# A helical minibinder against a bacterial GNAT acetyltransferase

The target was a bacterial N-acetyltransferase of the GNAT family. The site combined its N-terminal strand, a neighbouring strand and the face of a helix rich in alanine and serine.

Target sequence: MELWAITDRSRREVMEFLARQWGSDVMVSGGRSIRLTGLDGFAAVEDGTVTGAVTFLVEGEECEVVSLDSVNENRGTGSALLSAAVSAAKGKGCHMVYLYTTNDNARAMRFYQKRGFDMAAFFRGAVERARKIKPEILLTGEDGIPIRHEIRFERLL

Starting binder, 74 residues: MELKYRFLDFYDEEEVEELLEEIIRFKRENPELDDEDGYERFRDEYGDRYPGFSDNDFILAFFYAVLYLEEQER

The predicted pose of the binder on its target:
């Protein structure tokens, strides 16, 4: 397994992976649109194929993890990618890292809470508003759970 | 150790191998540290010895070694 920084040379391959995972190169969360193509991040690569990625955006002393994906969940890749992003945020002077996940994604909620994130806010109907910008957001998620709301998670550094 | 980093094309292989071996030794000597605390300690103690690496590439080297060691244990 290899790790890459997201650079001009690797960006296309990483963005193709993210577009497959998220349906486009735009993330809509927290009431805003963020284009993935300009973000810092790290990727995991196995046999020439991207198998995971984290993207993040530092603004002042706060860092948003905009996306985190891994196809090989039993290998610790997602945890290593998140820890690399947190370490980069600390090096840039951030005092907090935050992210949003949706109400259907119990697995993400468990993953982040085990890693020092806490629920900070619930945004009723946020996903329904996000579909006005990104209509490809699925109506239902894992186990057929309707995707309607966002939850903000925060970790103090 | 087989090194397959694209960013490594810009670094001398011996320097990368020395850094990775140092990280592996550090982790074996400090098994109680979680990976983020381990990275911070390693950066503070050894970062000045490897000034040619960008901050992101230094982070990458550390977390590559984390994943490498996890795969060796499987």
């Amino acid at each position: 397994m290899e790790l890459w920084a997201i650079t001009d040379r690797s960006r296309r391959e990483v963005m193709e992976f993210l577009a497959r995972q998220w349906g486009s190169d735009v993330m809509v969360s927290g009431g805003r649109s963020i284009r993935l193509t300009g973000l810092d991040g790290f990727a995991a690569v196995e046999d020439g194929t991207v198998t995971g990625a984290v993207t993040f955006l530092v603004e002042g002393e706060e860092c948003e993890v905009v996306s985190l994906d891994s196809v090989n969940e039993n290998r610790g890749t997602g945890s290593a990618l998140l820890s690399a992003a947190v370490s980069a945020a600390k090096g840039k002077g951030c005092h907090m890292v935050y992210l949003y996940t949706t109400n259907d994604n119990a697995r993400a909620m468990r993953f982040y809470q085990k890693r020092g994130f806490d629920m900070a806010a619930f945004f009723r109907g946020a996903v329904e508003r996000a579909r006005k910008i990104k209509p490809e957001i699925l109506l239902t998620g894992e186990d057929g759970i309707p995707i309607r709301h966002e939850i903000r998670f925060e970790r103090l550094l | 150790m087989e090194l397959k980093y694209r960013f490594l094309d810009f670094y001398d292989e011996e320097e990368v191998e020395e850094l990775l071996e140092e990280i592996i030794r550090f982790k074996r000597e400090n098994p109680e540290l979680d990976d983020e605390d381990g990275y911070e300690r390693f950066r503070d103690e050894y970062g000045d010895r490897y000034p040619g690496f960008s901050d992101n590439d230094f982070i990458l080297a550390f977390f590559y070694a984390v994943l490498y060691l996890e795969e060796q244990e499987r």

All structures and outcomes here were computed rather than measured, so every effect on binding is a prediction.

In the starting model, binder helix 4 laid I59, L60, F63 and L67 across the site. Helix 1 ran beside target E2, L3 and W4, while helix 3 met the target helix from S83 to K90. Each round made one or two replacements in the parent, meaning the best design up to that point, and was judged against it.

## The target helix and the strand beside it

Round 1 made E36D in binder helix 3, and predicted affinity decreased sharply. E36 had hydrogen-bonded to target S83, rested against S83 and V86, and formed a salt bridge with target R155. With aspartate, the binder could not be placed reliably. Since the charge was unchanged, the likely problem was reach, aspartate being one methylene shorter.

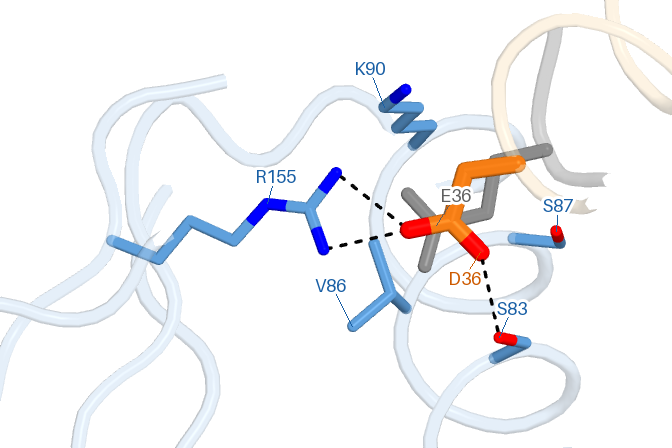
E36D is shown with target S83, V86 and R155, with the old side chain gray, the new one orange and target residues blue. Here and below, any dashes link polar atoms that lie close in one sampled model; some don't hold up in repeat predictions, and the text doesn't count them.

Round 2 combined Y5N/F63Y, in helices 1 and 4, and came out far ahead in the prediction, becoming the parent. Binder Y63 kept the ring's contacts with target S83 and A84 and added packing and a hydrogen bond with S87, as its hydroxyl allows. Binder Y5 had leaned on target L3, whereas N5 hydrogen-bonded to that residue's backbone and touched target E2. Nearby, binder K4 let go of target E2, binder R6 gained a salt bridge and a backbone hydrogen bond to it, and binder F7 reached target A5. Either replacement, or both, could have produced the gain.

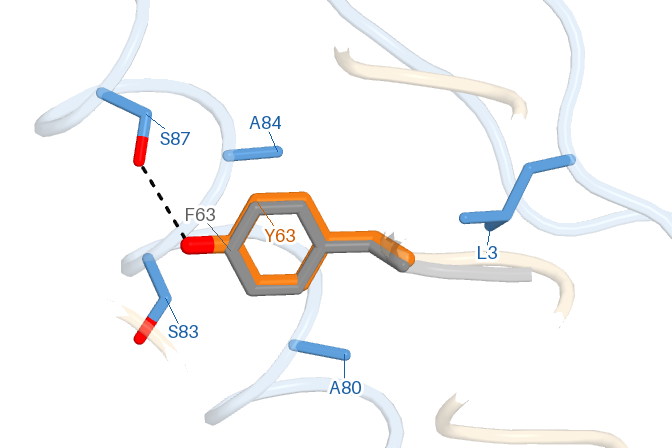
F63Y is shown among target L3, A80, S83, A84 and S87.

Round 3, Y39K/R74I, underperformed badly in silico. Y39 in helix 3 had lain against target S87, and the binder's terminal R74 had sat near the like charge of target R75. The variant had no dependable binding mode. Losing the aromatic ring may have outweighed any relief of repulsion, but the two effects could not be separated.

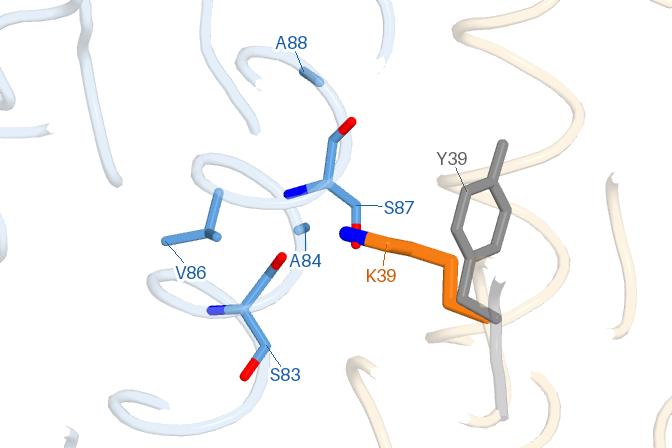
Y39K is overlaid on the parent's pose near target S83, V86 and S87.

## The binder's N-terminus and the target's sheet

Round 4 placed M1Y at the binder's N-terminus and was predicted to destabilize the complex greatly. The methionine had only grazed target M1, and the tyrosine found no lasting partner. Further along, binder N5 lost its hydrogen bond to target L3, and binder R6 lost its hydrogen bond and packing with target E2 while gaining contact with target W4. The damage seemed indirect, perhaps from a shift of helix 1.

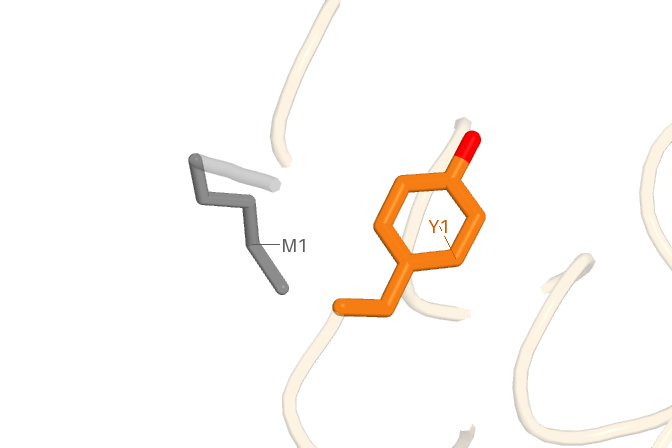
M1Y is shown with the parent laid onto the new pose and no target residue close enough to draw.

With N5H in round 5, predicted affinity decreased. Binder N5 had touched target E2 and bonded to the backbone of target L3, but histidine held neither contact, and binder R6 also lost its hold on target E2. The ring probably fitted beside this strand less well than the small amide did.

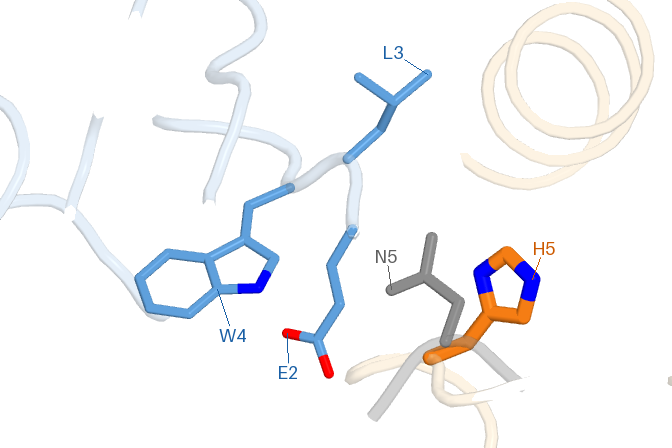
N5H is shown beside target E2, L3 and W4.

Round 6 tried L60A in helix 4, which outperformed the parent in silico and was carried forward. Alanine touched the same target residues as leucine had: L3, W4, A5 and F42. The contacts that changed were in helix 1, where binder L3 gained target S10 and V45, and binder R6 bonded to the backbone of target R9. In exchange, the hydrogen bonds from binder N5 and R6 to target L3 and E2 disappeared. A smaller side chain may have let the binder settle differently against the sheet.

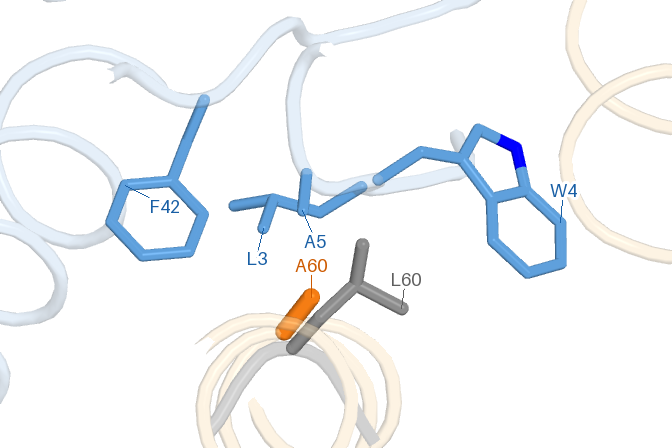
L60A is shown against target L3, W4, A5 and F42.

## The rim and binder helix 2

E40D, in round 7, was predicted to be harmless but no improvement, so the parent stayed. In helix 3, E40 had only brushed target K90, while D40 formed a salt bridge with it. Ion pairs at an interface's edge often add little because water competes for both charges, which may have applied here.

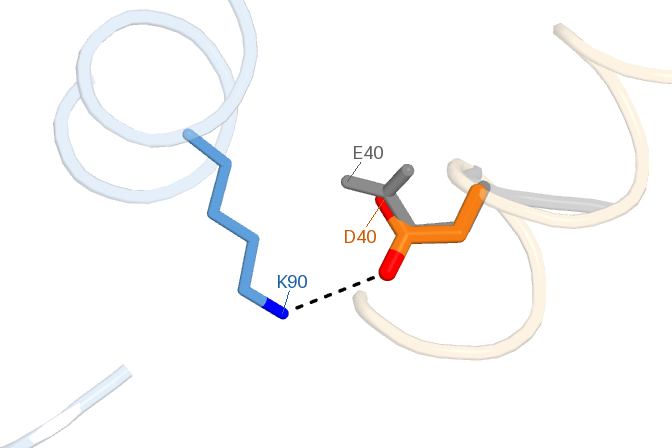
E40D is shown next to target K90.

Round 8 made E18S in helix 2, came out level in the prediction and was not kept. Neither side chain had a persistent contact with the target. Binder L3 lost its packing against target S10, apparently at little cost.

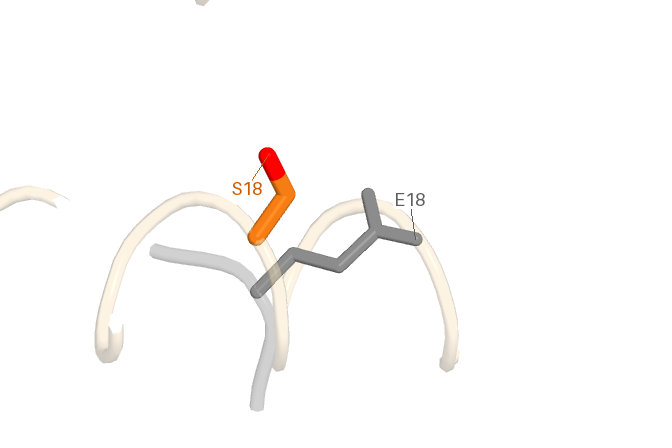
E18S is shown with no target residue within drawing distance.

Round 9, R25D, left predicted affinity about unchanged and was also set aside. This helix 2 position did not engage the target with either charge, which probably explained why reversal was tolerated. The hydrogen bond from binder R6 to the backbone of target R9 was lost without an evident penalty.

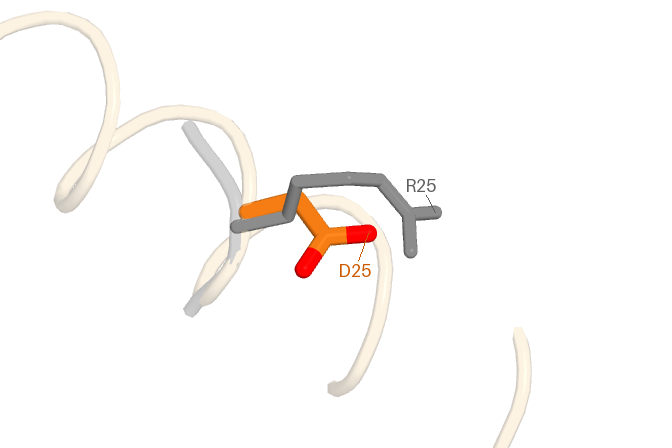
R25D is shown with no target residue near enough to include.

## Helices 3 and 4 along the target helix

Round 10 paired E36Y/L67R and was predicted to be very harmful. In the parent, binder E36 had engaged target S83, V86 and R155, and binder L67 had covered target L3 and A80. No trustworthy arrangement emerged for the variant. It removed an acid from beside target R155 and put a positive charge on a nonpolar patch near target R75, and either might have been enough.

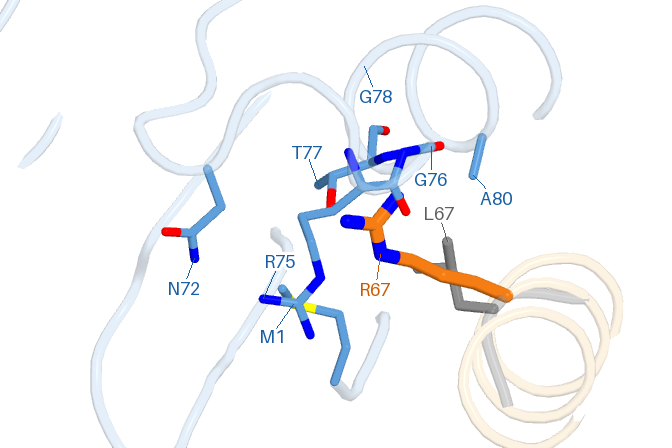
L67R is overlaid on the parent's pose near target M1, R75, G76 and A80.

Round 11 tested L67F alone, and it came out behind in the prediction. The ring left target L3 and A80 for target M1, R75 and G76. Binder Y63 also lost target L3, and binder R6 lost its bond to target R9 and its salt bridge with target E13. Hydrophobicity alone therefore seemed insufficient, with leucine's shape apparently suiting the patch better.

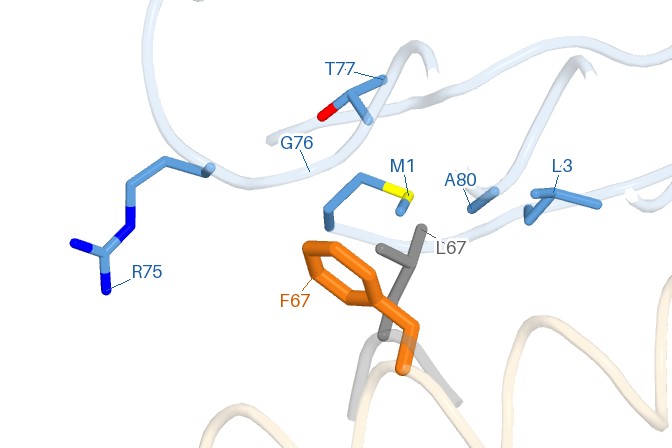
L67F is shown with target M1, L3, R75, G76 and A80.

In round 12, K4E/E36M decreased predicted affinity by a wide margin. Binder M36 still touched target V86 but gave up S83 and the salt bridge to R155. In helix 1, K4 had scarcely met target E2, and the new glutamate put a like charge close to it. Binder Y63 lost target L3 as well. The result fitted a need for glutamate at position 36, although repulsion at position 4 may have contributed.

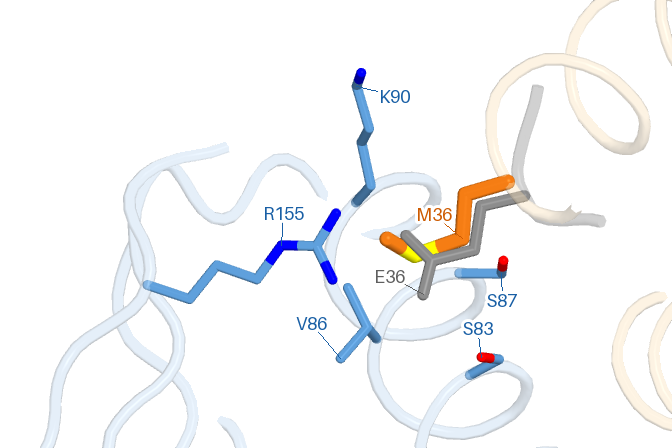
E36M is shown with target S83, V86 and R155.

Round 13, I59E/R74D, was predicted to destabilize the complex severely. Binder I59 had nestled among target F42, A84, S87 and A88, while binder R74 had lain against target R75 and bonded to its backbone despite their like charges. The variant did not dock convincingly. Burying a carboxylate in the largely nonpolar site of I59 was a plausible cause, but neither replacement was tested alone.

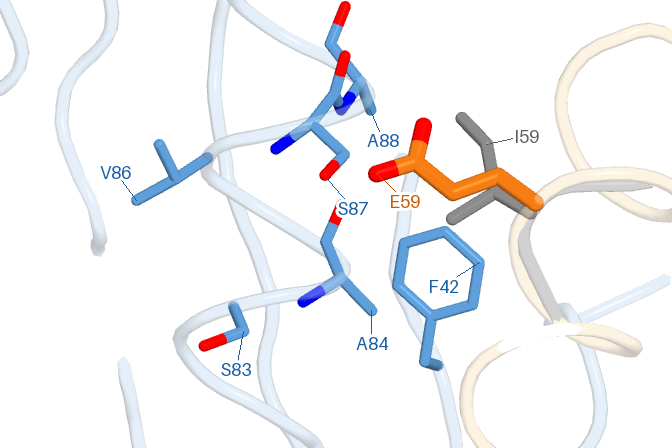
I59E is overlaid on the parent's pose among target F42, A84, S87 and A88.

## Helix 1 and the middle of helix 4

Round 14 introduced L3F in binder helix 1, which performed on a par with the parent in silico and was not adopted. Leucine had contacted target S10, E13, V45 and V50, whereas phenylalanine merely skimmed target W4. The contacts did not explain why that loss cost so little.

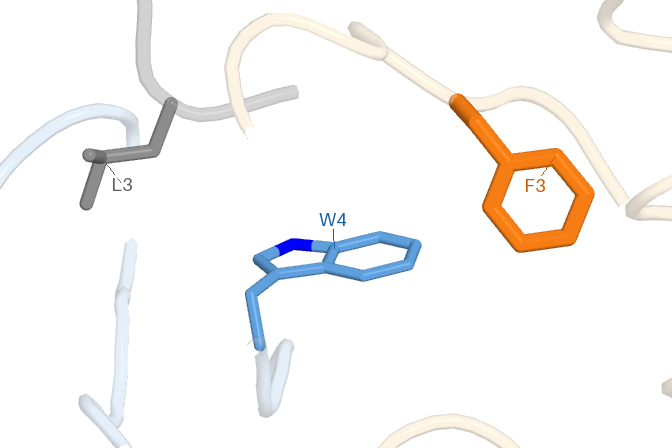
Binder L3F is shown near target W4, with the parent laid onto the new pose.

D9E in round 15 was predicted to be neutral, and the parent was retained. Both acids formed a salt bridge from helix 1 to target R9, whose long, flexible side chain could presumably accommodate either length.

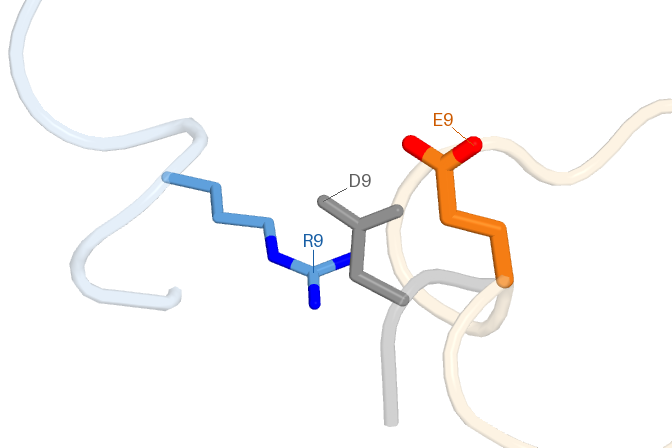
D9E is shown beside target R9.

Round 16 made A60Y/Y63A and fell far behind in the prediction. Binder A60 had fitted against target L3, W4, A5 and F42, and binder Y63 had covered target L3, S83 and A84 while bonding to S87. The model found no credible placement for the variant. Tyrosine may have crowded position 60, alanine may have left a gap at 63, or both.

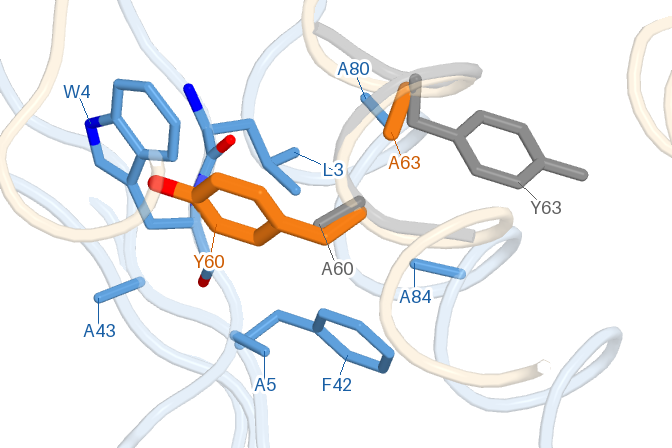
A60Y/Y63A is overlaid on the parent's pose near target L3, W4, A5, F42 and A84.

## The interface as a whole

The best design was the one from round 6, carrying Y5N/L60A/F63Y. It came out far ahead of the start in the prediction, with a confidently modelled interface.

Final binder sequence: MELKNRFLDFYDEEEVEELLEEIIRFKRENPELDDEDGYERFRDEYGDRYPGFSDNDFIAAFYYAVLYLEEQER

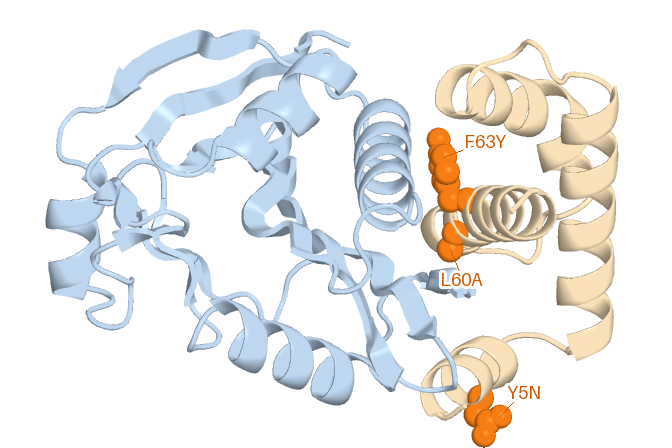
The final complex is shown with the target pale blue, the binder pale orange and side chains that differ from the start as orange spheres.

The predictions favored a closely fitted, mostly nonpolar face on binder helix 4. That meant isoleucine at 59 between target F42 and the target helix, a small residue at 60 against the sheet, tyrosine at 63 reaching target S87, and leucine at 67 over target L3 and A80. Single replacements supported the choices at 60 and 67, while those at 59 and 63 rested on paired ones. On helix 3, the clearest preference was for glutamate at 36, with the length and charge to engage both target S83 and R155. Binder Y39 and R74 also made contacts, though their separate worth remained unknown.

On helix 1, asparagine was favored over histidine at position 5, although its hydrogen bond did not survive into the best design. The replacements tried at binder positions 3, 9, 18, 25 and 40 made little predicted difference, even when one added a salt bridge. The predictions argued against shortening E36, adding bulk at 60 or 67, or putting tyrosine at the binder's N-terminus, and, less directly, against placing charges at 59 or 67 in the nonpolar face.